# Binder Replacements Against a Bacterial Roadblock/LAMTOR2 Protein

The target was a bacterial Roadblock/LAMTOR2 domain-containing protein.

Target sequence: MDENVLATVRRLPGVRSAHLLTPLTSVAGLGDLEASQLSLLSALVGALGQASEGTGVGALSEAMIEGLNGSIVARSLGEDIGAIVVTEAKANLGLIRLELRKLPRSSP

Starting minibinder: SKKKRRNLLIQVQIKKINQGWLKLGAKRRLSKSSDPEERKRIIERYLRLKRILKEQIEELEREAEAQ

Folding the sequences together gives this model.
């Protein structure tokens, strides 16, 4: 079912890629990113989670990065798994976030 | 090549950051569990994944050295 949500997100206007990432590798995903870019995004998710905990903000829930040509949307799905979506500038971030909420969190 | 070696070493550093993520995830899981069998499974998973990540780093380092 996670693949169905990722495919739905990937088809949304302006979405370049949608992936599930862990510290080891991309678990699932669709898009035009290379392995080195996915590895970097995995480290980004990890760093955001560690910073959120370390500053007292708490466990990572969601983060967004806005660049000149697009956005990166990250959503934590568990202690060591997260979703990453890379978008063009015109993407509907609200709709992307809504769809990402359909992904099950990795709870005990 | 010198450029390829640098790229491989960058990937090593990225994976070292993810060693931290893996460890933090295990610590969080352990902080939420008091069941001895569950705690054992959490530790065993962490050690297995830690070994896999270490092996990936070593492979990248060997490839970088061969450049």
């Amino acid at each position: 079912m996670d693949e169905n949500v990722l495919a739905t997100v990937r088809r949304l206007p302006g979405v370049r890629s949608a992936h599930l990432l862990t510290p080891l590798t991309s678990v699932a995903g669709l898009g035009d990113l290379e392995a080195s870019q996915l590895s970097l995004l995995s480290a980004l998710v990890g760093a955001l989670g560690q910073a959120s905990e370390g500053t007292g903000v708490g466990a990572l829930s969601e983060a967004m990065i806005e660049g000149l040509n697009g956005s990166i949307v990250a959503r934590s799905l568990g202690e060591d798994i997260g979703a990453i979506v890379v978008t063009e500038a015109k993407a509907n971030l609200g709709l992307i976030r809504l769809e990402l909420r359909k992904l099950p969190r990795s709870s005990p | 090549s010198k450029k390829k070696r640098r790229n491989l070493l960058i990937q090593v550093q990225i994976k070292k950051i993810n060693q931290g993520w893996l460890k933090l995830g295990a610590k969080r899981r352990l902080s939420k569990s008091s069941d001895p069998e569950e705690r054992k499974r959490i530790i065993e998973r962490y050690l297995r994944l830690k070994r896999i990540l270490k092996e990936q780093i070593e492979e990248l380092e060997r490839e970088a050295e061969a450049q």

All structures and binding effects described here were computed, not measured in a laboratory.

## 1. Ile17→Leu

Binder Ile17, in the first helix, packed against target Ala43. Against the starting design, Ile17→Leu likely tied on predicted binding. Leucine kept the contact, suggesting that either hydrophobic shape suited this spot.

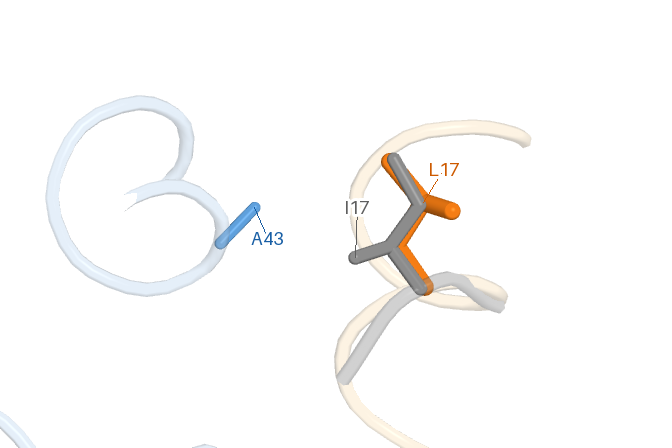
Ile17→Leu beside target Ala43, with the old side chain gray, the new one orange and target residues blue. Only one of the repeated predictions is pictured each time, with dashes for its possible hydrogen bonds; the description keeps to bonds found in a majority of the models.

## 2. Lys32→Asn

Binder Lys32 formed a salt bridge with target Glu79. The predicted outcome of Lys32→Asn was no real change in binding. Asparagine only grazed Glu79, so the bridge probably contributed little.

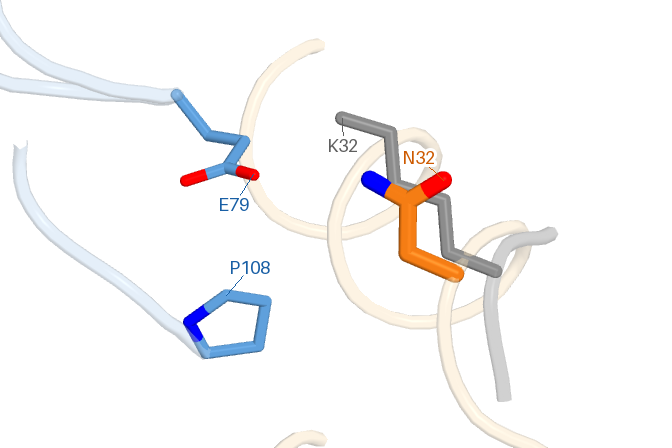
Lys32→Asn near target Glu79 and Pro108.

## 3. Leu22→Phe

Binder Leu22 rested on Pro23 in a target loop. Carrying Leu22→Phe, the modelled complex appeared less stable than the current lead. Its pose was uncertain, though the ring may have been too bulky.

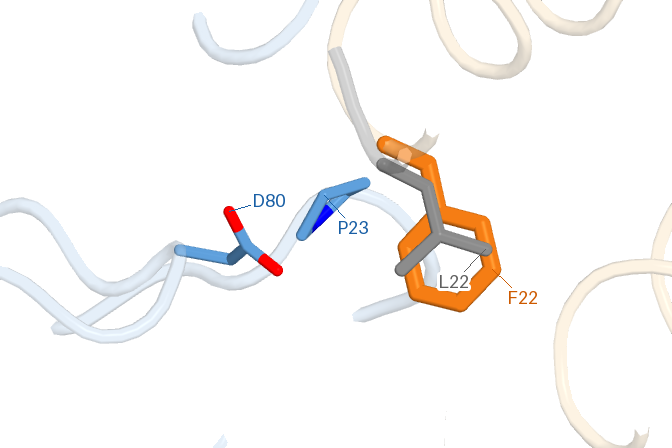
Leu22→Phe near target Pro23 and Asp80.

## 4. Leu24→Ala

Binder Leu24 touched Gln50 on a target helix. Compared with the current lead, Leu24→Ala ranked equally for predicted binding. Alanine still reached Gln50, implying that leucine's extra carbons added little.

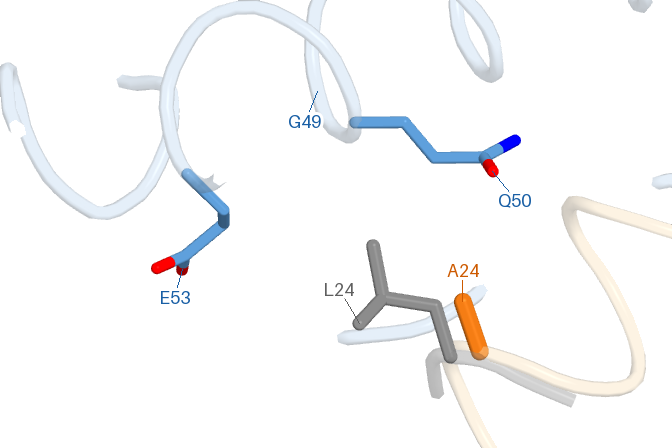
Leu24→Ala near target Gly49, Gln50 and Glu53.

## 5. Arg28→Tyr/Arg29→Glu

Binder Arg28 formed a salt bridge with target Glu53 and hydrogen-bonded to the Gly49 backbone, while Arg29 paired with target Asp80. Both touched target Glu79. Introducing Arg28→Tyr/Arg29→Glu brought a decline in predicted binding. No reliable pose emerged. Removing two positive charges and adding a negative one probably suited this acidic patch poorly, but neither replacement was tested alone.

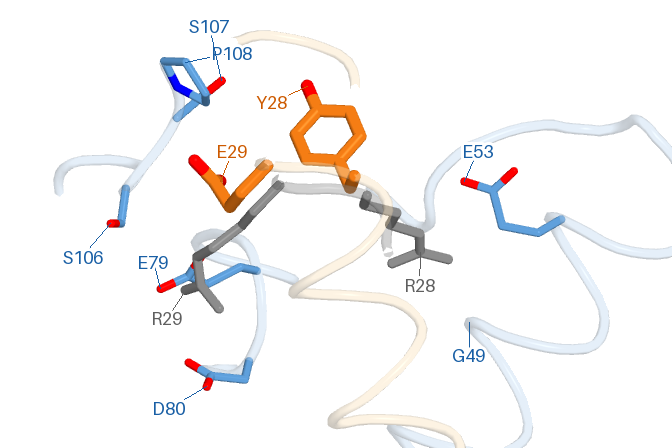
Arg28→Tyr/Arg29→Glu near target Gly49, Glu53, Glu79 and Asp80.

## 6. Lys32→Arg

Binder Lys32 still paired with target Glu79. With Lys32→Arg, predicted affinity stayed flat. Arginine preserved the salt bridge, as expected for another long, positive side chain. The starting design remained the current lead.

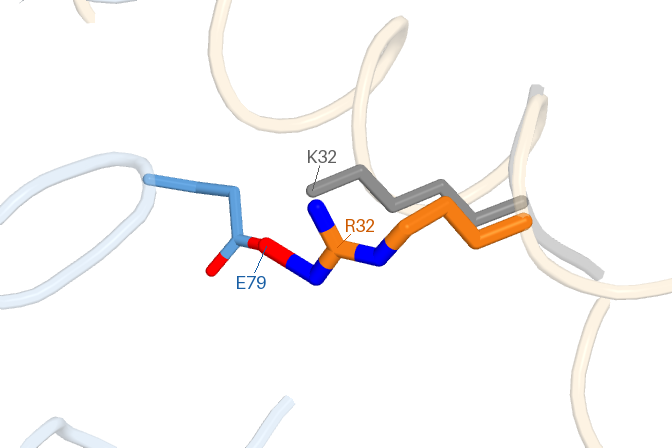
Lys32→Arg beside target Glu79.

## 7. Gln11→Glu

Binder Gln11, early in the first helix, had no consistent target contact. Against the current lead, Gln11→Glu likely won on predicted binding and was carried forward. Glutamate hydrogen-bonded to target Ser39. A carboxylate is a good acceptor for a serine hydroxyl, which may have helped.

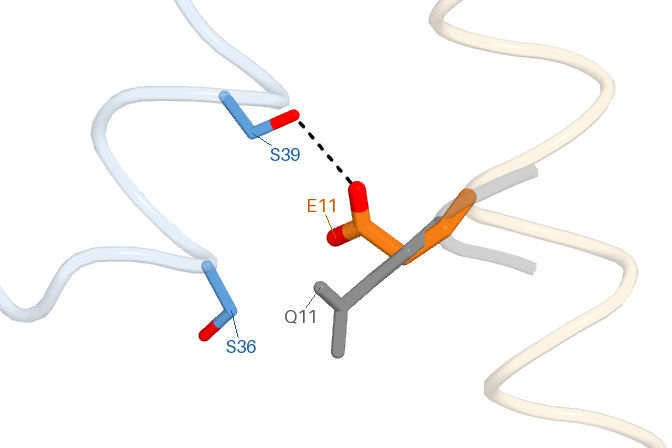
Gln11→Glu near target Ser36 and Ser39.

## 8. Asn18→Lys

Binder Asn18 lay against target Pro23, hydrogen-bonding to its backbone and to target Ser42. The computed outcome of Asn18→Lys was essentially unchanged binding. Lysine touched target Pro23, Ser39, Ser42 and Ala43 and hydrogen-bonded to Ser39. However, asparagine's bonds disappeared, along with binder Glu11's bond and some packing by binder Ile14. Gains and losses apparently cancelled.

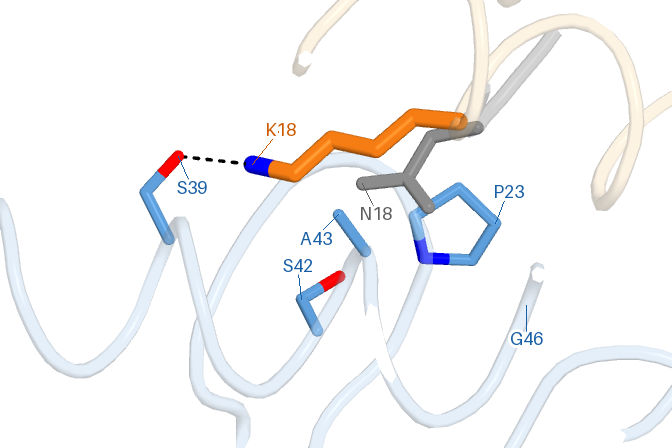
Asn18→Lys among target Pro23, Ser39, Ser42 and Ala43.

## 9. Leu24→Met

In the current lead, binder Leu24 touched target Gln50 and Glu53. With Leu24→Met, the modelled complex appeared about as stable. Methionine also reached target Gly49, but extra hydrophobic contact seemed to earn little on this polar surface.

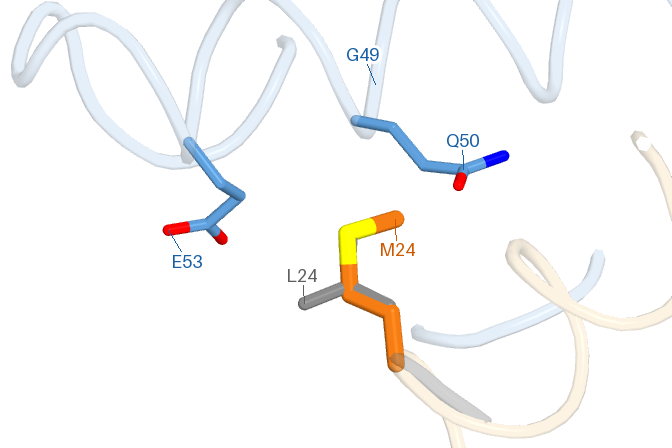
Leu24→Met near target Gly49, Gln50 and Glu53.

## 10. Asn18→Lys/Leu24→Tyr

Binder Asn18 bonded to target Pro23 and Ser42, while binder Leu24 lay against target Gln50 and Glu53. The Asn18→Lys/Leu24→Tyr candidate ranked far below the current lead for predicted binding. It could not be placed reliably. Because Lys18 alone had been neutral, the bulky tyrosine was the likelier cause, by itself or combined with lysine.

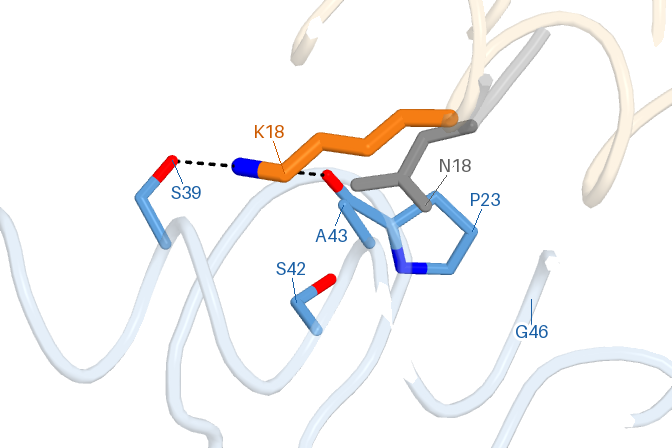
The Asn18→Lys replacement of this pair, near target Pro23, Ser39 and Ser42.

## 11. Asn18→His

Binder Asn18 still made its hydrogen bonds to target Pro23 and Ser42. Introducing Asn18→His lowered predicted binding. The pose was uncertain; perhaps a rigid ring could neither reproduce asparagine's bonds nor find alternatives as flexible lysine had.

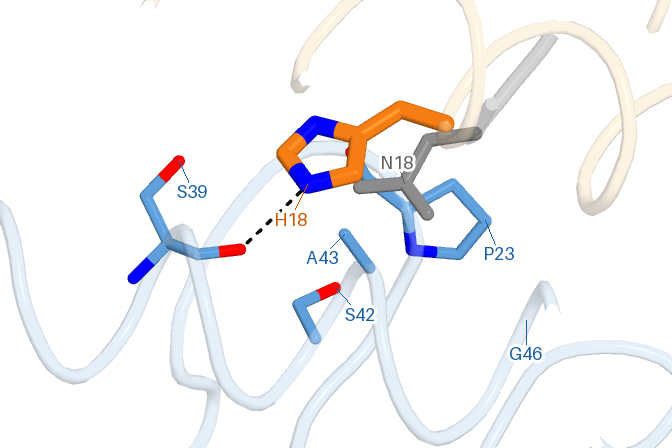
Asn18→His near target Pro23, Ser39 and Ser42.

## 12. Arg28→Pro

Binder Arg28 paired with target Glu53 and touched Glu79. With Arg28→Pro, predicted affinity fell sharply. No dependable pose resulted. Proline removed the charge and, lacking a backbone NH, probably disrupted the first helix as well.

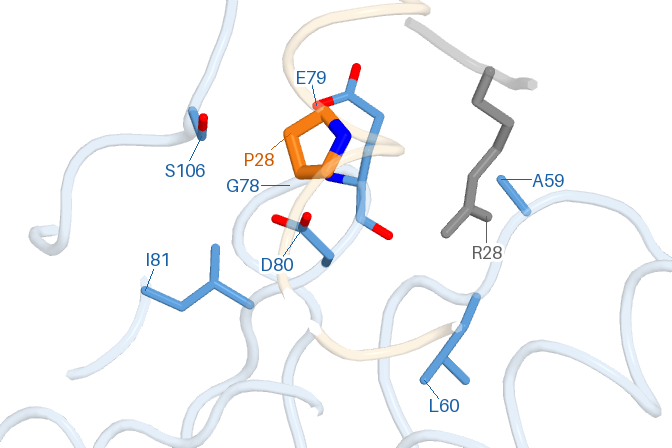
Arg28→Pro laid onto the earlier design's pose, near target Gly78, Glu79 and Asp80.

## 13. Ile14→Ala

Binder Ile14 packed against Ser39, Leu40 and Ala43 on a target helix. Ile14→Ala likely beat the current lead on predicted binding and was kept. Alanine retained the Ser39 and Leu40 contacts. Binder Ile10 now reached target Leu40, and binder Glu11 settled against target Ala35 and Ser36, though it lost its Ser39 hydrogen bond. The smaller side chain may have let the helices sit closer.

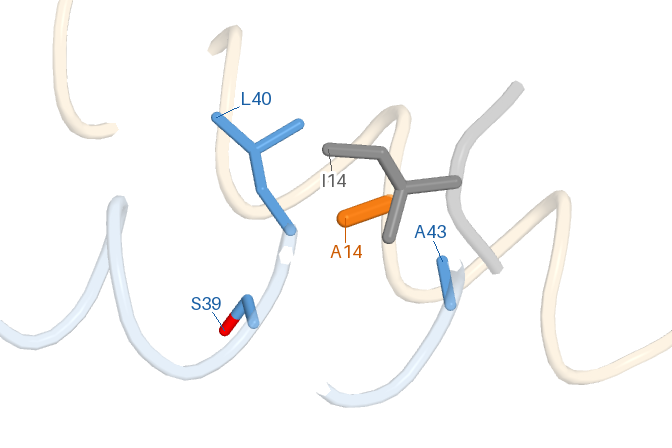
Ile14→Ala facing target Ser39, Leu40 and Ala43.

## 14. Leu22→Trp

Binder Leu22 still rested on target Pro23. The predicted outcome of Leu22→Trp was a large loss of binding. Tryptophan touched target Pro23 and Asp80, while binder Arg29 switched its salt bridge from Asp80 to Glu79. Together with the phenylalanine result, this suggested that large rings crowded the site.

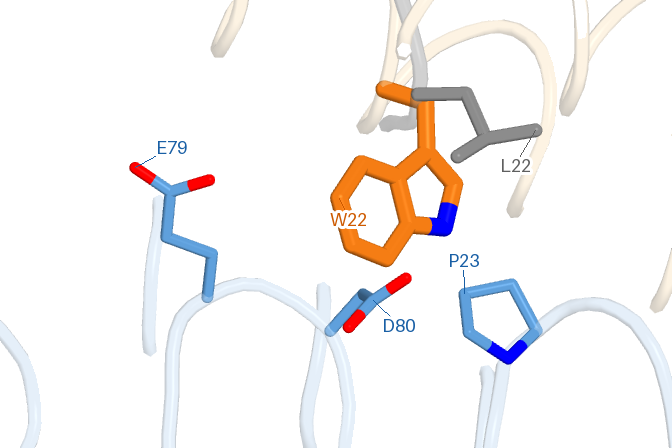
Leu22→Trp near target Pro23, Glu79 and Asp80.

## 15. Leu24→Gln/Gly25→Ala

Binder Leu24 touched target Gln50, which binder Gly25 only brushed. Carrying Leu24→Gln/Gly25→Ala, the modelled complex appeared far more stable, and this candidate became the current lead. Gln24 kept the Gln50 contact, Ala25 packed against target Glu79 and Asp80, and binder Arg28 gained a salt bridge to Glu79. Alanine may have filled a gap and steadied the helix, while glutamine may have suited its polar surroundings. This comparison could not separate their contributions.

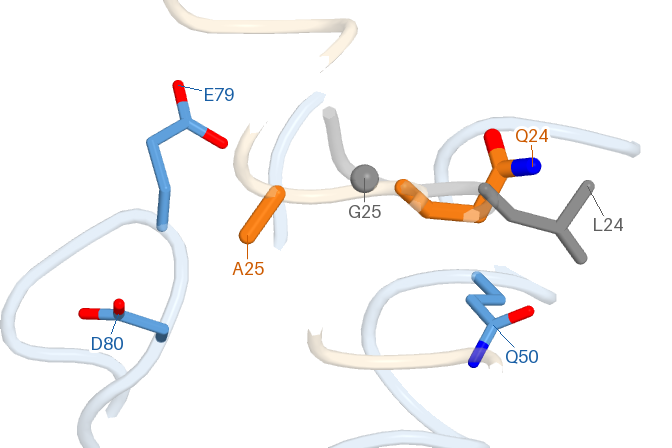
Leu24→Gln/Gly25→Ala near target Gln50, Glu79 and Asp80.

## 16. Gln24→Leu

Binder Gln24 lay against target Gln50. Compared with the current lead, Gln24→Leu ranked lower for predicted binding. Leucine touched target Gln50 and Glu53, but binder Arg28 stopped packing on Glu53, and binder Ile10 left target Ser36. Glutamine therefore seemed to contribute, at least alongside Ala25, perhaps through its polarity.

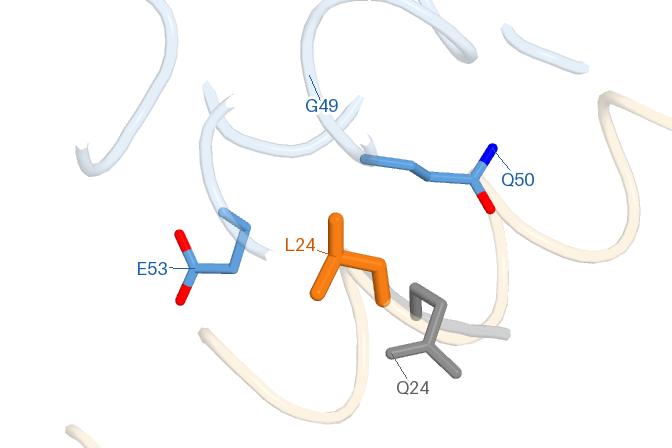
Gln24→Leu near target Gly49, Gln50 and Glu53.

## 17. Ala14→Ile

In the current lead, binder Ala14 touched only target Ser39. Introducing Ala14→Ile brought a steep decline in predicted binding. Isoleucine added a contact with target Leu40, but binder Ile10 lost target Ser36 and Leu40, and binder Glu11 lost target Ala35. This supported the idea that bulk here held neighboring residues off the target.

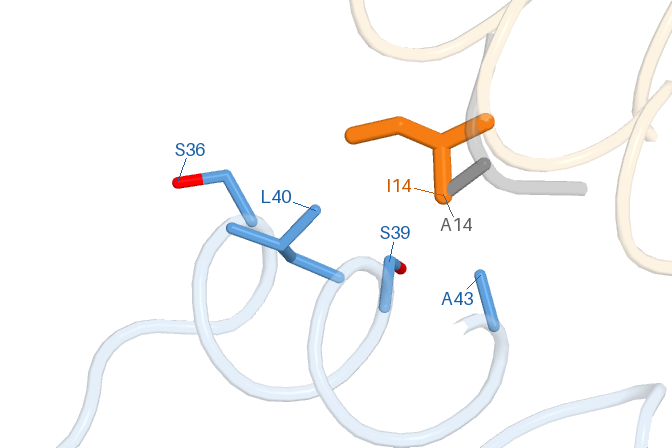
Ala14→Ile near target Ser36, Ser39, Leu40 and Ala43.

## 18. Glu11→Asp/Ile52→Val

Binder Glu11 lay across target Ala35, Ser36 and Ser39, while Ile52, in the binder's second helix, packed on the target's Leu24. With Glu11→Asp/Ile52→Val, predicted affinity dropped sharply. Aspartate touched Ser36 and hydrogen-bonded to Ser39 but missed Ala35; valine kept its contact. Shortening either side chain could have weakened packing, and a Ser39 bond was evidently not enough.

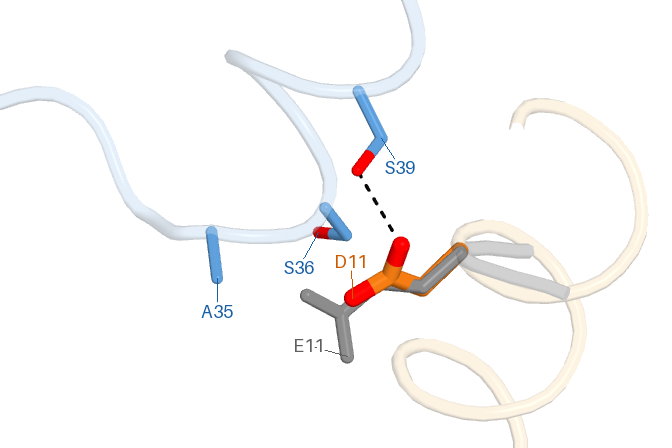
The Glu11→Asp replacement of this pair, near target Ala35, Ser36 and Ser39.

## What the predictions favored for this target

The best design was candidate 15, which carried Gln11→Glu/Ile14→Ala/Leu24→Gln/Gly25→Ala. It ranked far above the start for predicted binding, with a confidently modelled interface.

Final sequence: SKKKRRNLLIEVQAKKINQGWLKQAAKRRLSKSSDPEERKRIIERYLRLKRILKEQIEELEREAEAQ

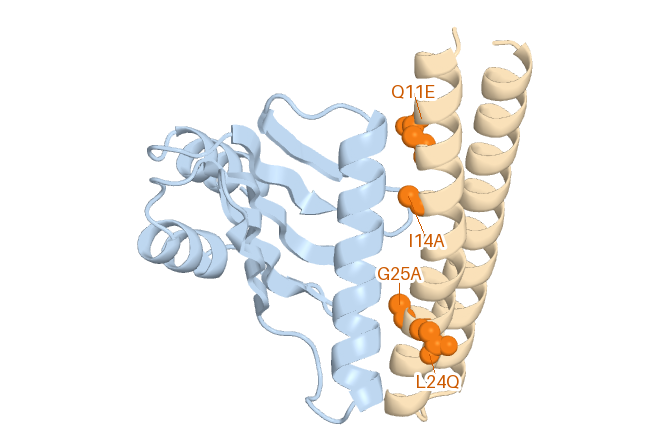
The final complex, with the target pale blue, the binder pale orange and side chains differing from the start as orange spheres.

The binder's first helix carried most of the interface. Along the target helix from Ala35 to Ala43, the predictions favored glutamate at binder position 11 and a small alanine at 14, which apparently let Ile10 pack. Position 17 accepted isoleucine or leucine.

In the middle, binder Asn18 hydrogen-bonded to target Pro23 and Ser42, although lysine alone did equally well. Binder Trp21, never replaced, packed broadly against target Thr22, Pro23, Ser42, Val45, Gly46 and Asp80. Leucine was preferred at binder position 22, and glutamine with alanine at 24 and 25. From the second helix, Ile52 and Leu53 covered the target's Leu24.

The acidic patch of target Glu53, Glu79 and Asp80 appeared to favor positive partners, supplied by binder Arg28, Arg29 and Arg45; the charge at 32 was dispensable.

The predictions argued against isoleucine at binder position 14, histidine at 18, aromatic rings at 22 and probably 24, and proline at 28. They also disfavored replacing Arg28 and Arg29 together, or shortening Glu11 and Ile52 together.